# Minibinder variants against an NlpE-like protein

The target is an NlpE-like protein from Sphingomonadales.

Target sequence: MRRAAILLGALAAASCGGAGGPAPRPLATNVSAARPLAELPQQDLQQGQCGMALWQRTEPARRIAFVLDEPATIRIVDDGKVIVLARTASEGDPVVRHAPVQRFAGAGHSVTIDVRMEQREGLTAGAIIPEGTLTSQSARGSVVLPVFGLIGCR

Starting binder: MRRYEVEVDGDVVTVRVDDREYRFEVSDGSPEARMEGDLVIEILRFGERGIVNVLIYDLDGEELAAFKR

Here is the predicted structure of the unmutated complex.
């Protein structure tokens, strides 16, 4: 009487209910992270500009971004091409015309920099960036990169 | 205790740290940097006179040496 009903219930429970857990478990499934930013060529300041150059904290370091105070933009490399994004927001007290937190957007990308800036007696009209982060987001995903850098005015 | 030396020869800046040598090609108004082990070397040149600022600091931003040439 009761013997057959129990066994059939166990089989049904074992089959589909749990196995199909739609849990997107796969950490192995690629979350399409944006590729690390490629190296940006050397950027030149024009007279009257203050630029922030950022390198990834890697060995060897790679220049990945160049921020201008005017026009307020960032340059990065995306898919082998230099793209220019306009600043949309800034936060914190500026040092050498650059805020410690700046946000940029354009061409389907957004970039946030969040840096520590320190003026040094050895840098005329400049500052070092001993540490910070650059976050790049696009349809291909996002990446957070540790950076260091330098602000200089021409 | 490390020894630091800086030589400037035209567009080439040579930074020596003990027995290691690092060469940079530095254009006017173009920042350059390199991270080497526990050191960060940052260079800024500006003006046609070629005033070169070299800062050497550790990974936490503590200054180890500074030069103007």
């Amino acid at each position: 009487m009761r013997r057959a009903a129990i066994l059939l219930g166990a089989l049904a429970a074992a089959s589909c209910g749990g196995a199909g857990g739609p849990a997107p478990r796969p950490l192995a499934t690629n979350v399409s992270a944006a590729r690390p930013l490629a190296e940006l060529p050397q950027q030149d300041l024009q007279q009257g500009q203050c630029g922030m150059a950022l390198w990834q904290r890697t060995e060897p370091a790679r220049r990945i971004a160049f921020v201008l105070d005017e026009p307020a933009t960032i340059r990065i490399v995306d898919d082998g091409k230099v793209i220019v994004l306009a600043r949309t927001a800034s936060e914190g007290d500026p040092v050498v015309r650059h805020a410690p937190v700046q946000r940029f957007a354009g061409a389907g990308h957004s970039v946030t920099i969040d840096v520590r800036m320190e003026q040094r007696e050895g840098l005329t009209a400049g500052a070092i960036i001993p540490e910070g982060t650059l976050t790049s987001q696009s349809a291909r995903g996002s990446v957070v990169l540790p950076v260091f850098g330098l602000i200089g005015c021409r | 205790m490390r020894r630091y030396e800086v030589e400037v020869d035209g567009d080439v800046v040579t930074v020596r740290v003990d027995d290691r040598e690092y060469r940079f090609e530095v254009s006017d108004g173009s920042p350059e940097a390199r991270m080497e082990g526990d050191l960060v070397i940052e260079i800024l040149r500006f003006g046609e006179r070629g005033i070169v600022n070299v800062l050497i600091y550790d990974l936490d931003g503590e200054e180890l040496a500074a030069f103007k040439r």

All structures and binding outcomes here are computed predictions, not measurements.

## Binder strands 4 to 6

Replacement p.Tyr57Phe likely makes the binder much looser than the starting design. On binder strand 6, Tyr57 rests against target Ile128 and Pro130, whereas the Phe variant cannot be placed reliably on the target. Only the hydroxyl is removed, which suggests that it matters, although the contacts do not show why.

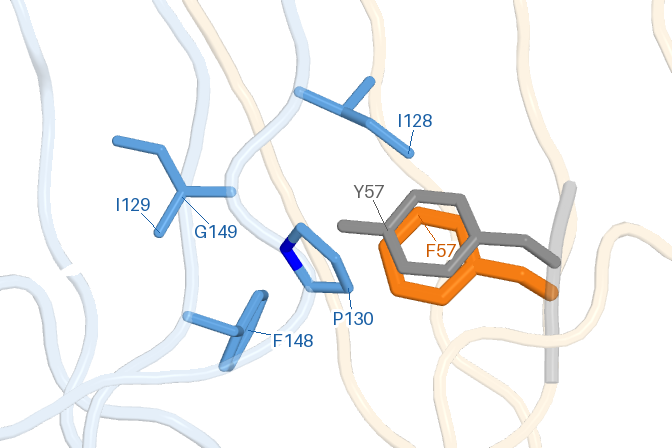
Replacement p.Tyr57Phe, with the old side chain in gray, the new one in orange, and target residues including Ile128 and Pro130 in blue. Here and below, any dashes link polar atoms that lie close in one sampled model; only those that persist from model to model count as bonds in the text.

Replacement p.Ser30Lys appears detrimental to predicted binding. Ser30, on binder strand 4, hydrogen-bonds to target Asp44 and the backbone of target Gln43. Lys instead forms a salt bridge with Asp44 and a hydrogen bond with target Gln42, while binder Pro31 loses its backbone bond to target Arg63. The longer side chain may gain its charge pair at the cost of a close fit.

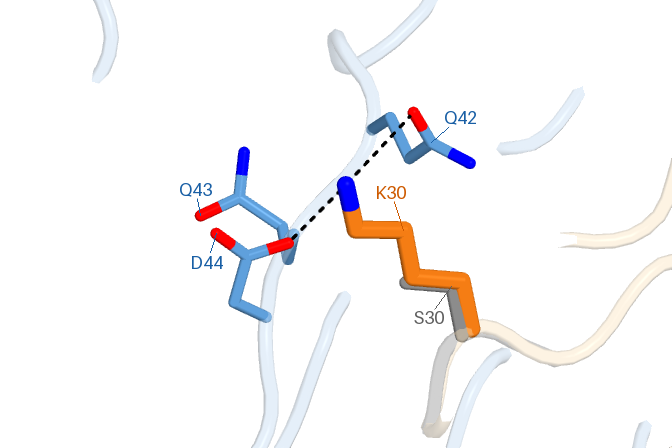
Replacement p.Ser30Lys beside target Gln42, Gln43 and Asp44.

Relative to the running best, still the starting design, p.Met35Glu seems to leave modelled complex formation unaffected. Met35, on binder strand 4, lies against target Arg57 and Phe148. Glu keeps the Phe148 contact and pairs with Arg57, but the links from binder Gly37 to target Glu59 and from binder Glu63 to target Arg120 disappear. Gains and losses may cancel, and Met stays.

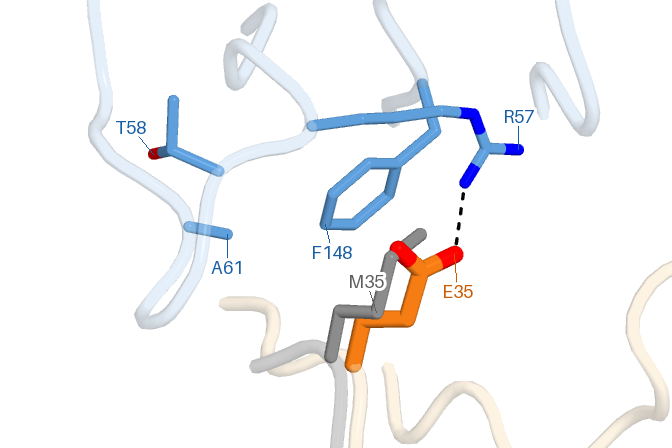
Replacement p.Met35Glu beside target Arg57 and Phe148.

Replacement p.Pro31Leu is predicted to make a much tighter binder, and this variant becomes the running best. Both residues touch target Ala53 and Leu150 from strand 4 and keep the backbone bond to target Arg63. Binder Glu25 and Ser30 gain hydrogen bonds to target Gln42, though Ser30 releases target Gln43 and binder Glu63 loses its salt bridge. Proline restricts the backbone and lacks an amide hydrogen, so Leu plausibly suits the strand better while still covering the hydrophobic patch.

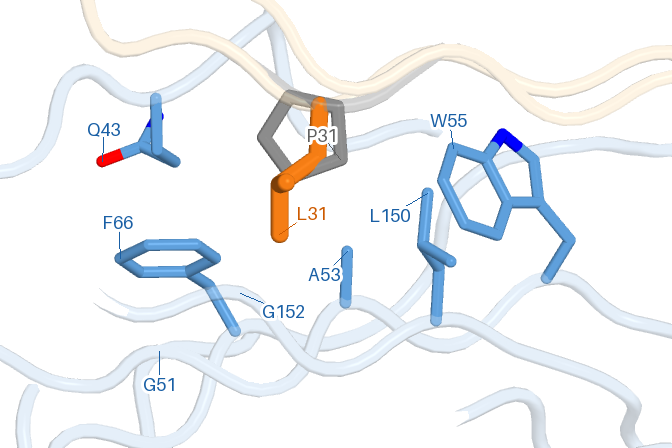
Replacement p.Pro31Leu among target Ala53, Trp55, Phe66 and Leu150.

Replacement p.Met35Ile appears inconsequential for predicted binding and is not kept. Ile retains Met's contact with target Phe148 but gives up the one with target Arg57, which therefore seems to contribute little.

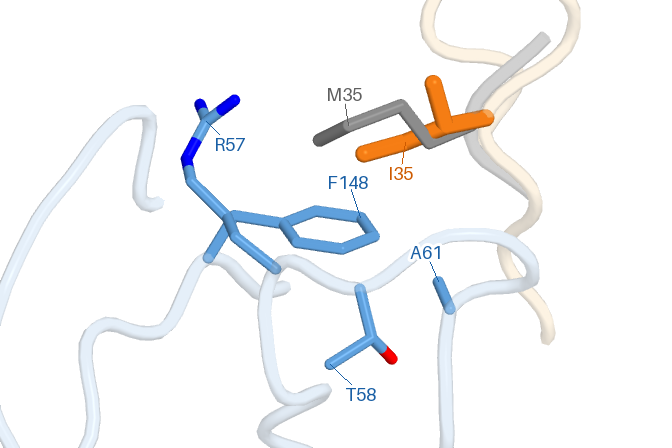
Replacement p.Met35Ile near target Arg57, Thr58 and Phe148.

Relative to the running best, p.Ala33Lys seems to strongly disfavor modelled complex formation. Ala33, on binder strand 4, tucks against target Trp55 and Phe148, and with Lys no dependable bound arrangement emerges. A long, charged side chain probably cannot fit where a methyl group meets these aromatic rings.

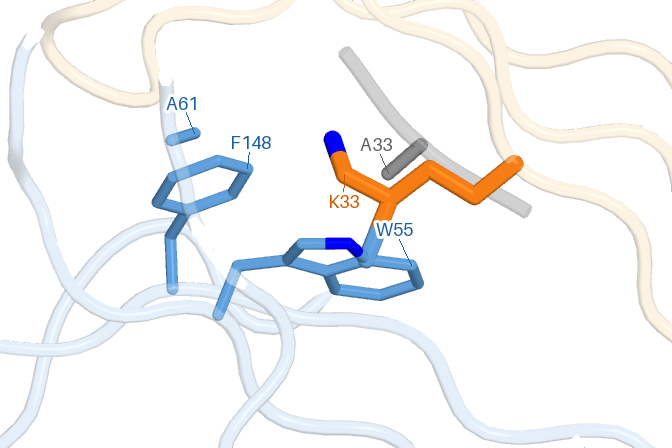
Replacement p.Ala33Lys beside target Trp55 and Phe148.

Replacement p.Glu42Thr is expected to tighten binding, and it joins Leu31 in the running best. On binder strand 5, both Glu and Thr contact target Leu150. Binder Leu31 now trades target Ala53 for target Leu45, Phe66 and Ile151, while binder Ala33 loses touch with target Phe148. A compact, uncharged residue that favors strands may let the hydrophobic surfaces settle together more closely.

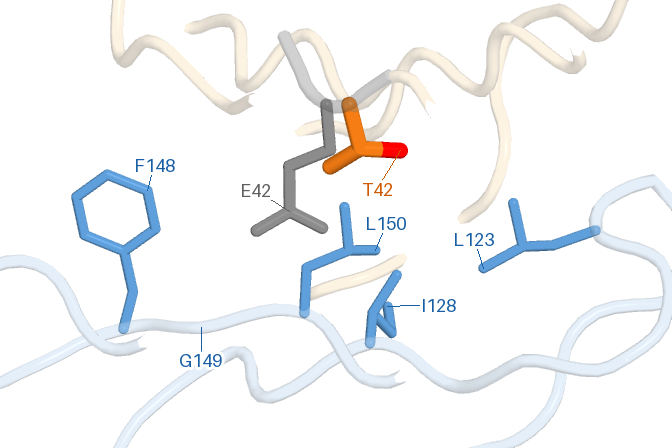
Replacement p.Glu42Thr near target Ile128, Phe148 and Leu150.

Replacement p.Tyr57Asn appears detrimental to computed binding. Where the Tyr ring covers target Ile128 and Pro130, Asn only grazes Ile128, and binder Leu31 slips from target Phe66 and Ile151 back to Ala53. Since Phe also fares poorly, albeit in an earlier design, neither a ring nor a polar group alone seems to substitute for Tyr.

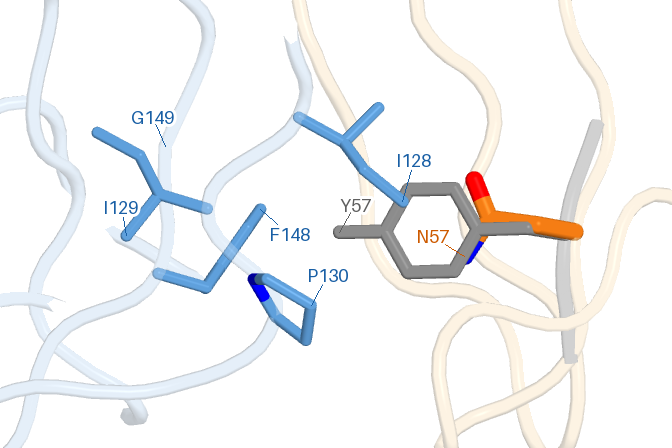
Replacement p.Tyr57Asn beside target Ile128 and Pro130.

Relative to the running best, which now carries Thr42, p.Met35Ile seems to leave predicted complex formation unchanged. Met and Ile each lean on target Phe148 alone here and apparently serve equally well. Met stays.

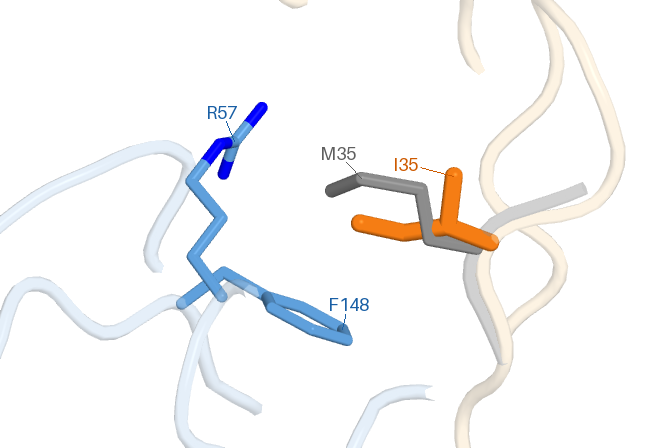
Replacement p.Met35Ile with target Arg57 and Phe148.

## Binder strands 3 and 5 and the loop after strand 5

Replacement p.Glu48Asp likely makes the modelled binder neither tighter nor looser. Neither acidic side chain has a lasting target contact from this loop, so the shortening presumably has little to affect. Glu is retained.

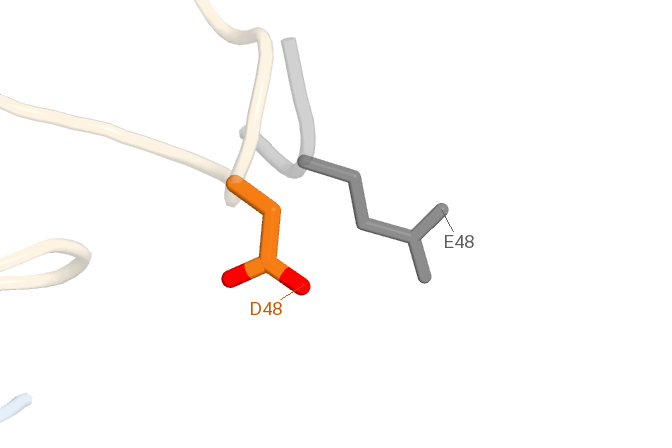
Replacement p.Glu48Asp, with no target residue near enough to draw.

Replacement p.Arg23Val appears inconsequential for predicted binding and is not carried forward. Val generally suits strands, but neither it nor Arg steadily engages the target from this site on binder strand 3.

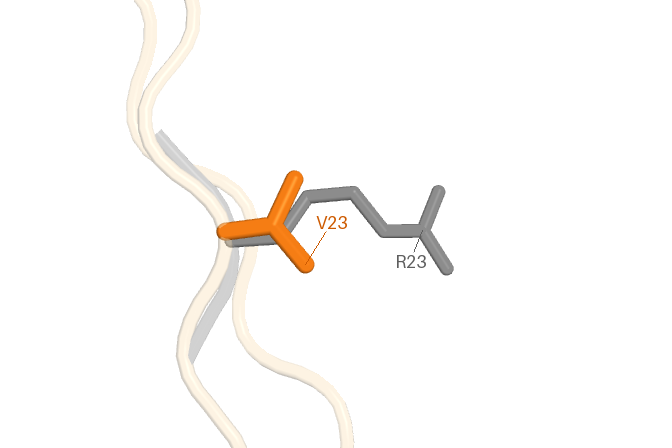
Replacement p.Arg23Val, with no target residue in drawing range.

Relative to the running best, p.Thr42Trp seems to strongly disfavor computed complex formation. Thr touches only target Leu150, whereas Trp also reaches target Ile128 and Phe148 and hydrogen-bonds to the backbone of target Gly149. However, binder Leu31 loses target Leu45, Phe66 and Ile151. The bulky ring may act as a wedge, gaining local contacts at the expense of packing elsewhere. Together with the result for Glu, this points to a small, neutral residue here.

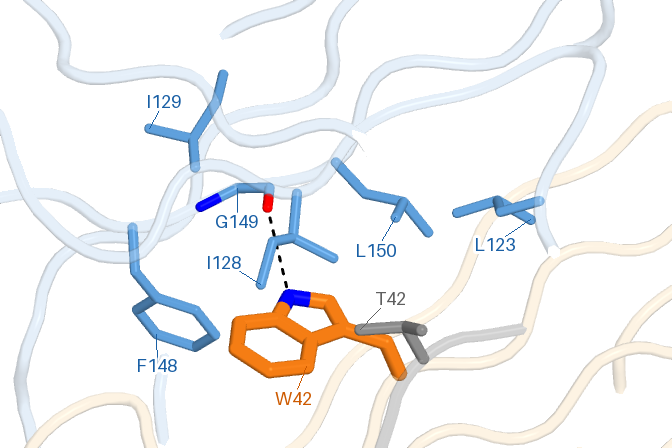
Replacement p.Thr42Trp among target Ile128, Phe148, Gly149 and Leu150.

Replacement p.Gly47Pro is predicted to make binding neither tighter nor looser. Neither loop residue holds a target contact itself. Neighboring binder Glu48 gains a salt bridge with target Arg154, but binder Leu31 exchanges target Leu45 and Phe66 for Ala53, and binder Asn53 loses its bond to target Gly122. These shifts may offset one another, and Gly stays.

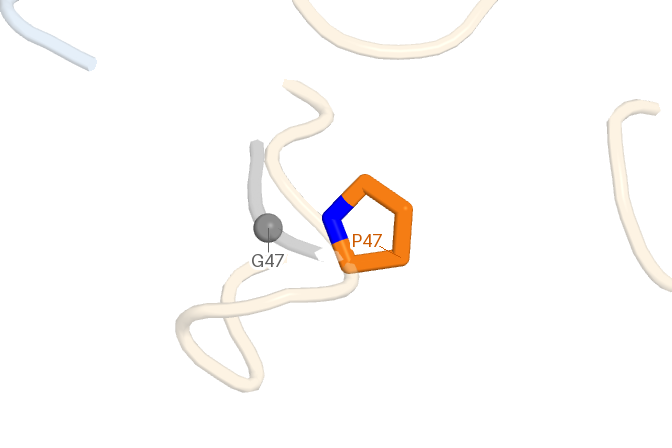
Replacement p.Gly47Pro, with no target residue close enough to show.

## Binder strands 4 and 5 and the loop after strand 6

Replacement p.Gly29Ala appears to matter little for predicted binding and is not kept. At the start of binder strand 4, both residues form a backbone-to-backbone hydrogen bond with target Leu45. The added methyl meets target Arg154 without evident benefit.

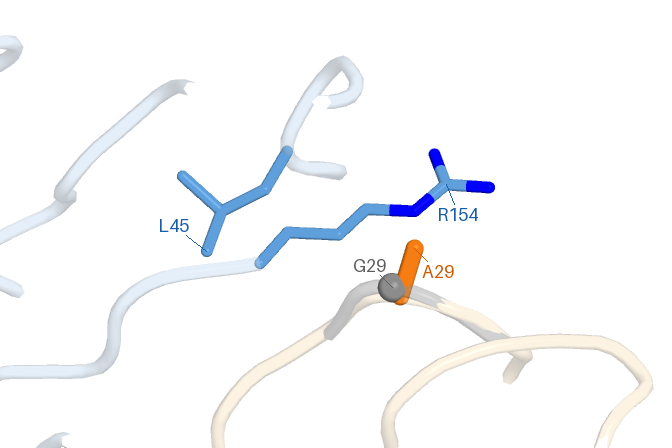
Replacement p.Gly29Ala beside target Leu45 and Arg154.

Relative to the running best, p.Ile43Thr seems to disfavor modelled complex formation. Either residue only brushes target Leu150 from binder strand 5, so direct contact does not explain the result. Elsewhere, binder Glu25, Ser27 and Ser30 lose hydrogen bonds to target Gln42. Ile may support the binder's own fold and so help position them.

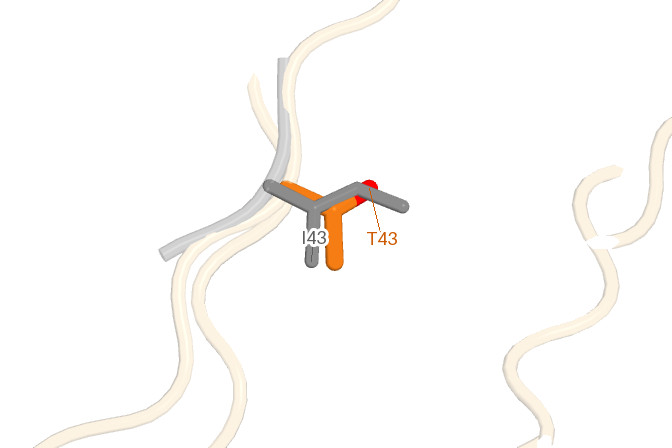
Replacement p.Ile43Thr, with no target residue near enough to draw.

Replacement p.Glu62Asp likely leaves predicted binding neither tighter nor looser. Both loop residues merely skim target Arg120, and the charge is conserved. Glu stays.

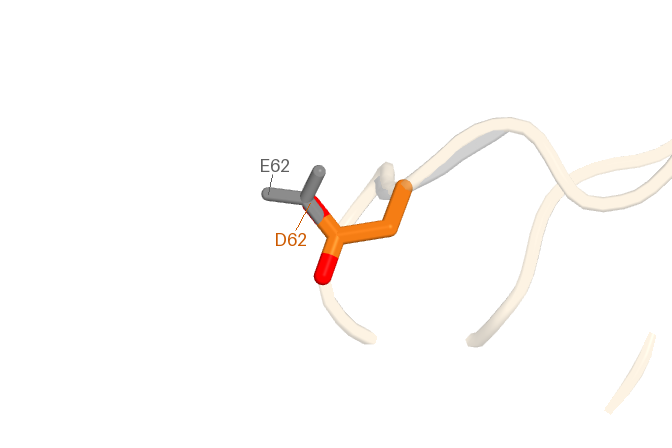
Replacement p.Glu62Asp, with no target residue in drawing range.

## The whole interface

The best design overall is p.Pro31Leu/p.Glu42Thr. It is predicted to bind far better than the starting design, and its interface is modelled with confidence.

Final binder: MRRYEVEVDGDVVTVRVDDREYRFEVSDGSLEARMEGDLVITILRFGERGIVNVLIYDLDGEELAAFKR

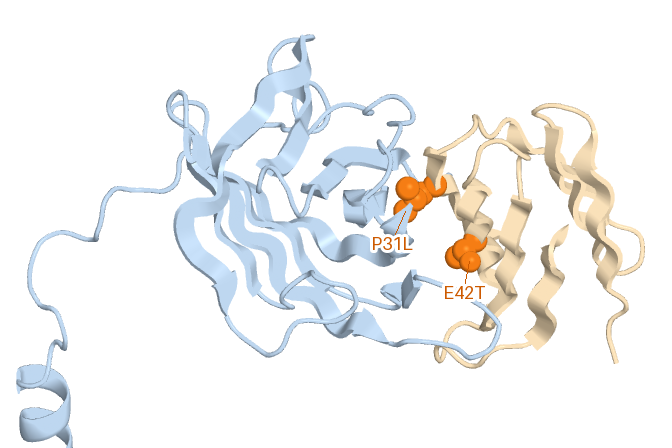
The final complex, with the target in pale blue, the binder in pale orange, and the side chains of p.Pro31Leu/p.Glu42Thr as orange spheres.

The predictions favor a binder whose strands fit closely over the target's hydrophobic surface. They prefer Leu to Pro at binder position 31, against target Leu45, Phe66, Leu150 and Ile151, and small, neutral Thr at 42, over Leu150. They also favor keeping Ala33 beside target Trp55, Tyr57 on target Ile128 and Pro130, a short polar Ser30 by target Gln42 and Asp44, and hydrophobic Ile43, probably for indirect support. Binder position 35 accepts Met, Ile or Glu, all reaching target Phe148, and the loop replacements tried change little.

The changes to avoid in the binder, as predicted, are Lys at 30 or 33, Glu or bulky Trp at 42, Thr at 43, and loss of the hydroxyl or ring at 57. An added salt bridge or a larger side chain is not favored when it costs contacts elsewhere in the interface.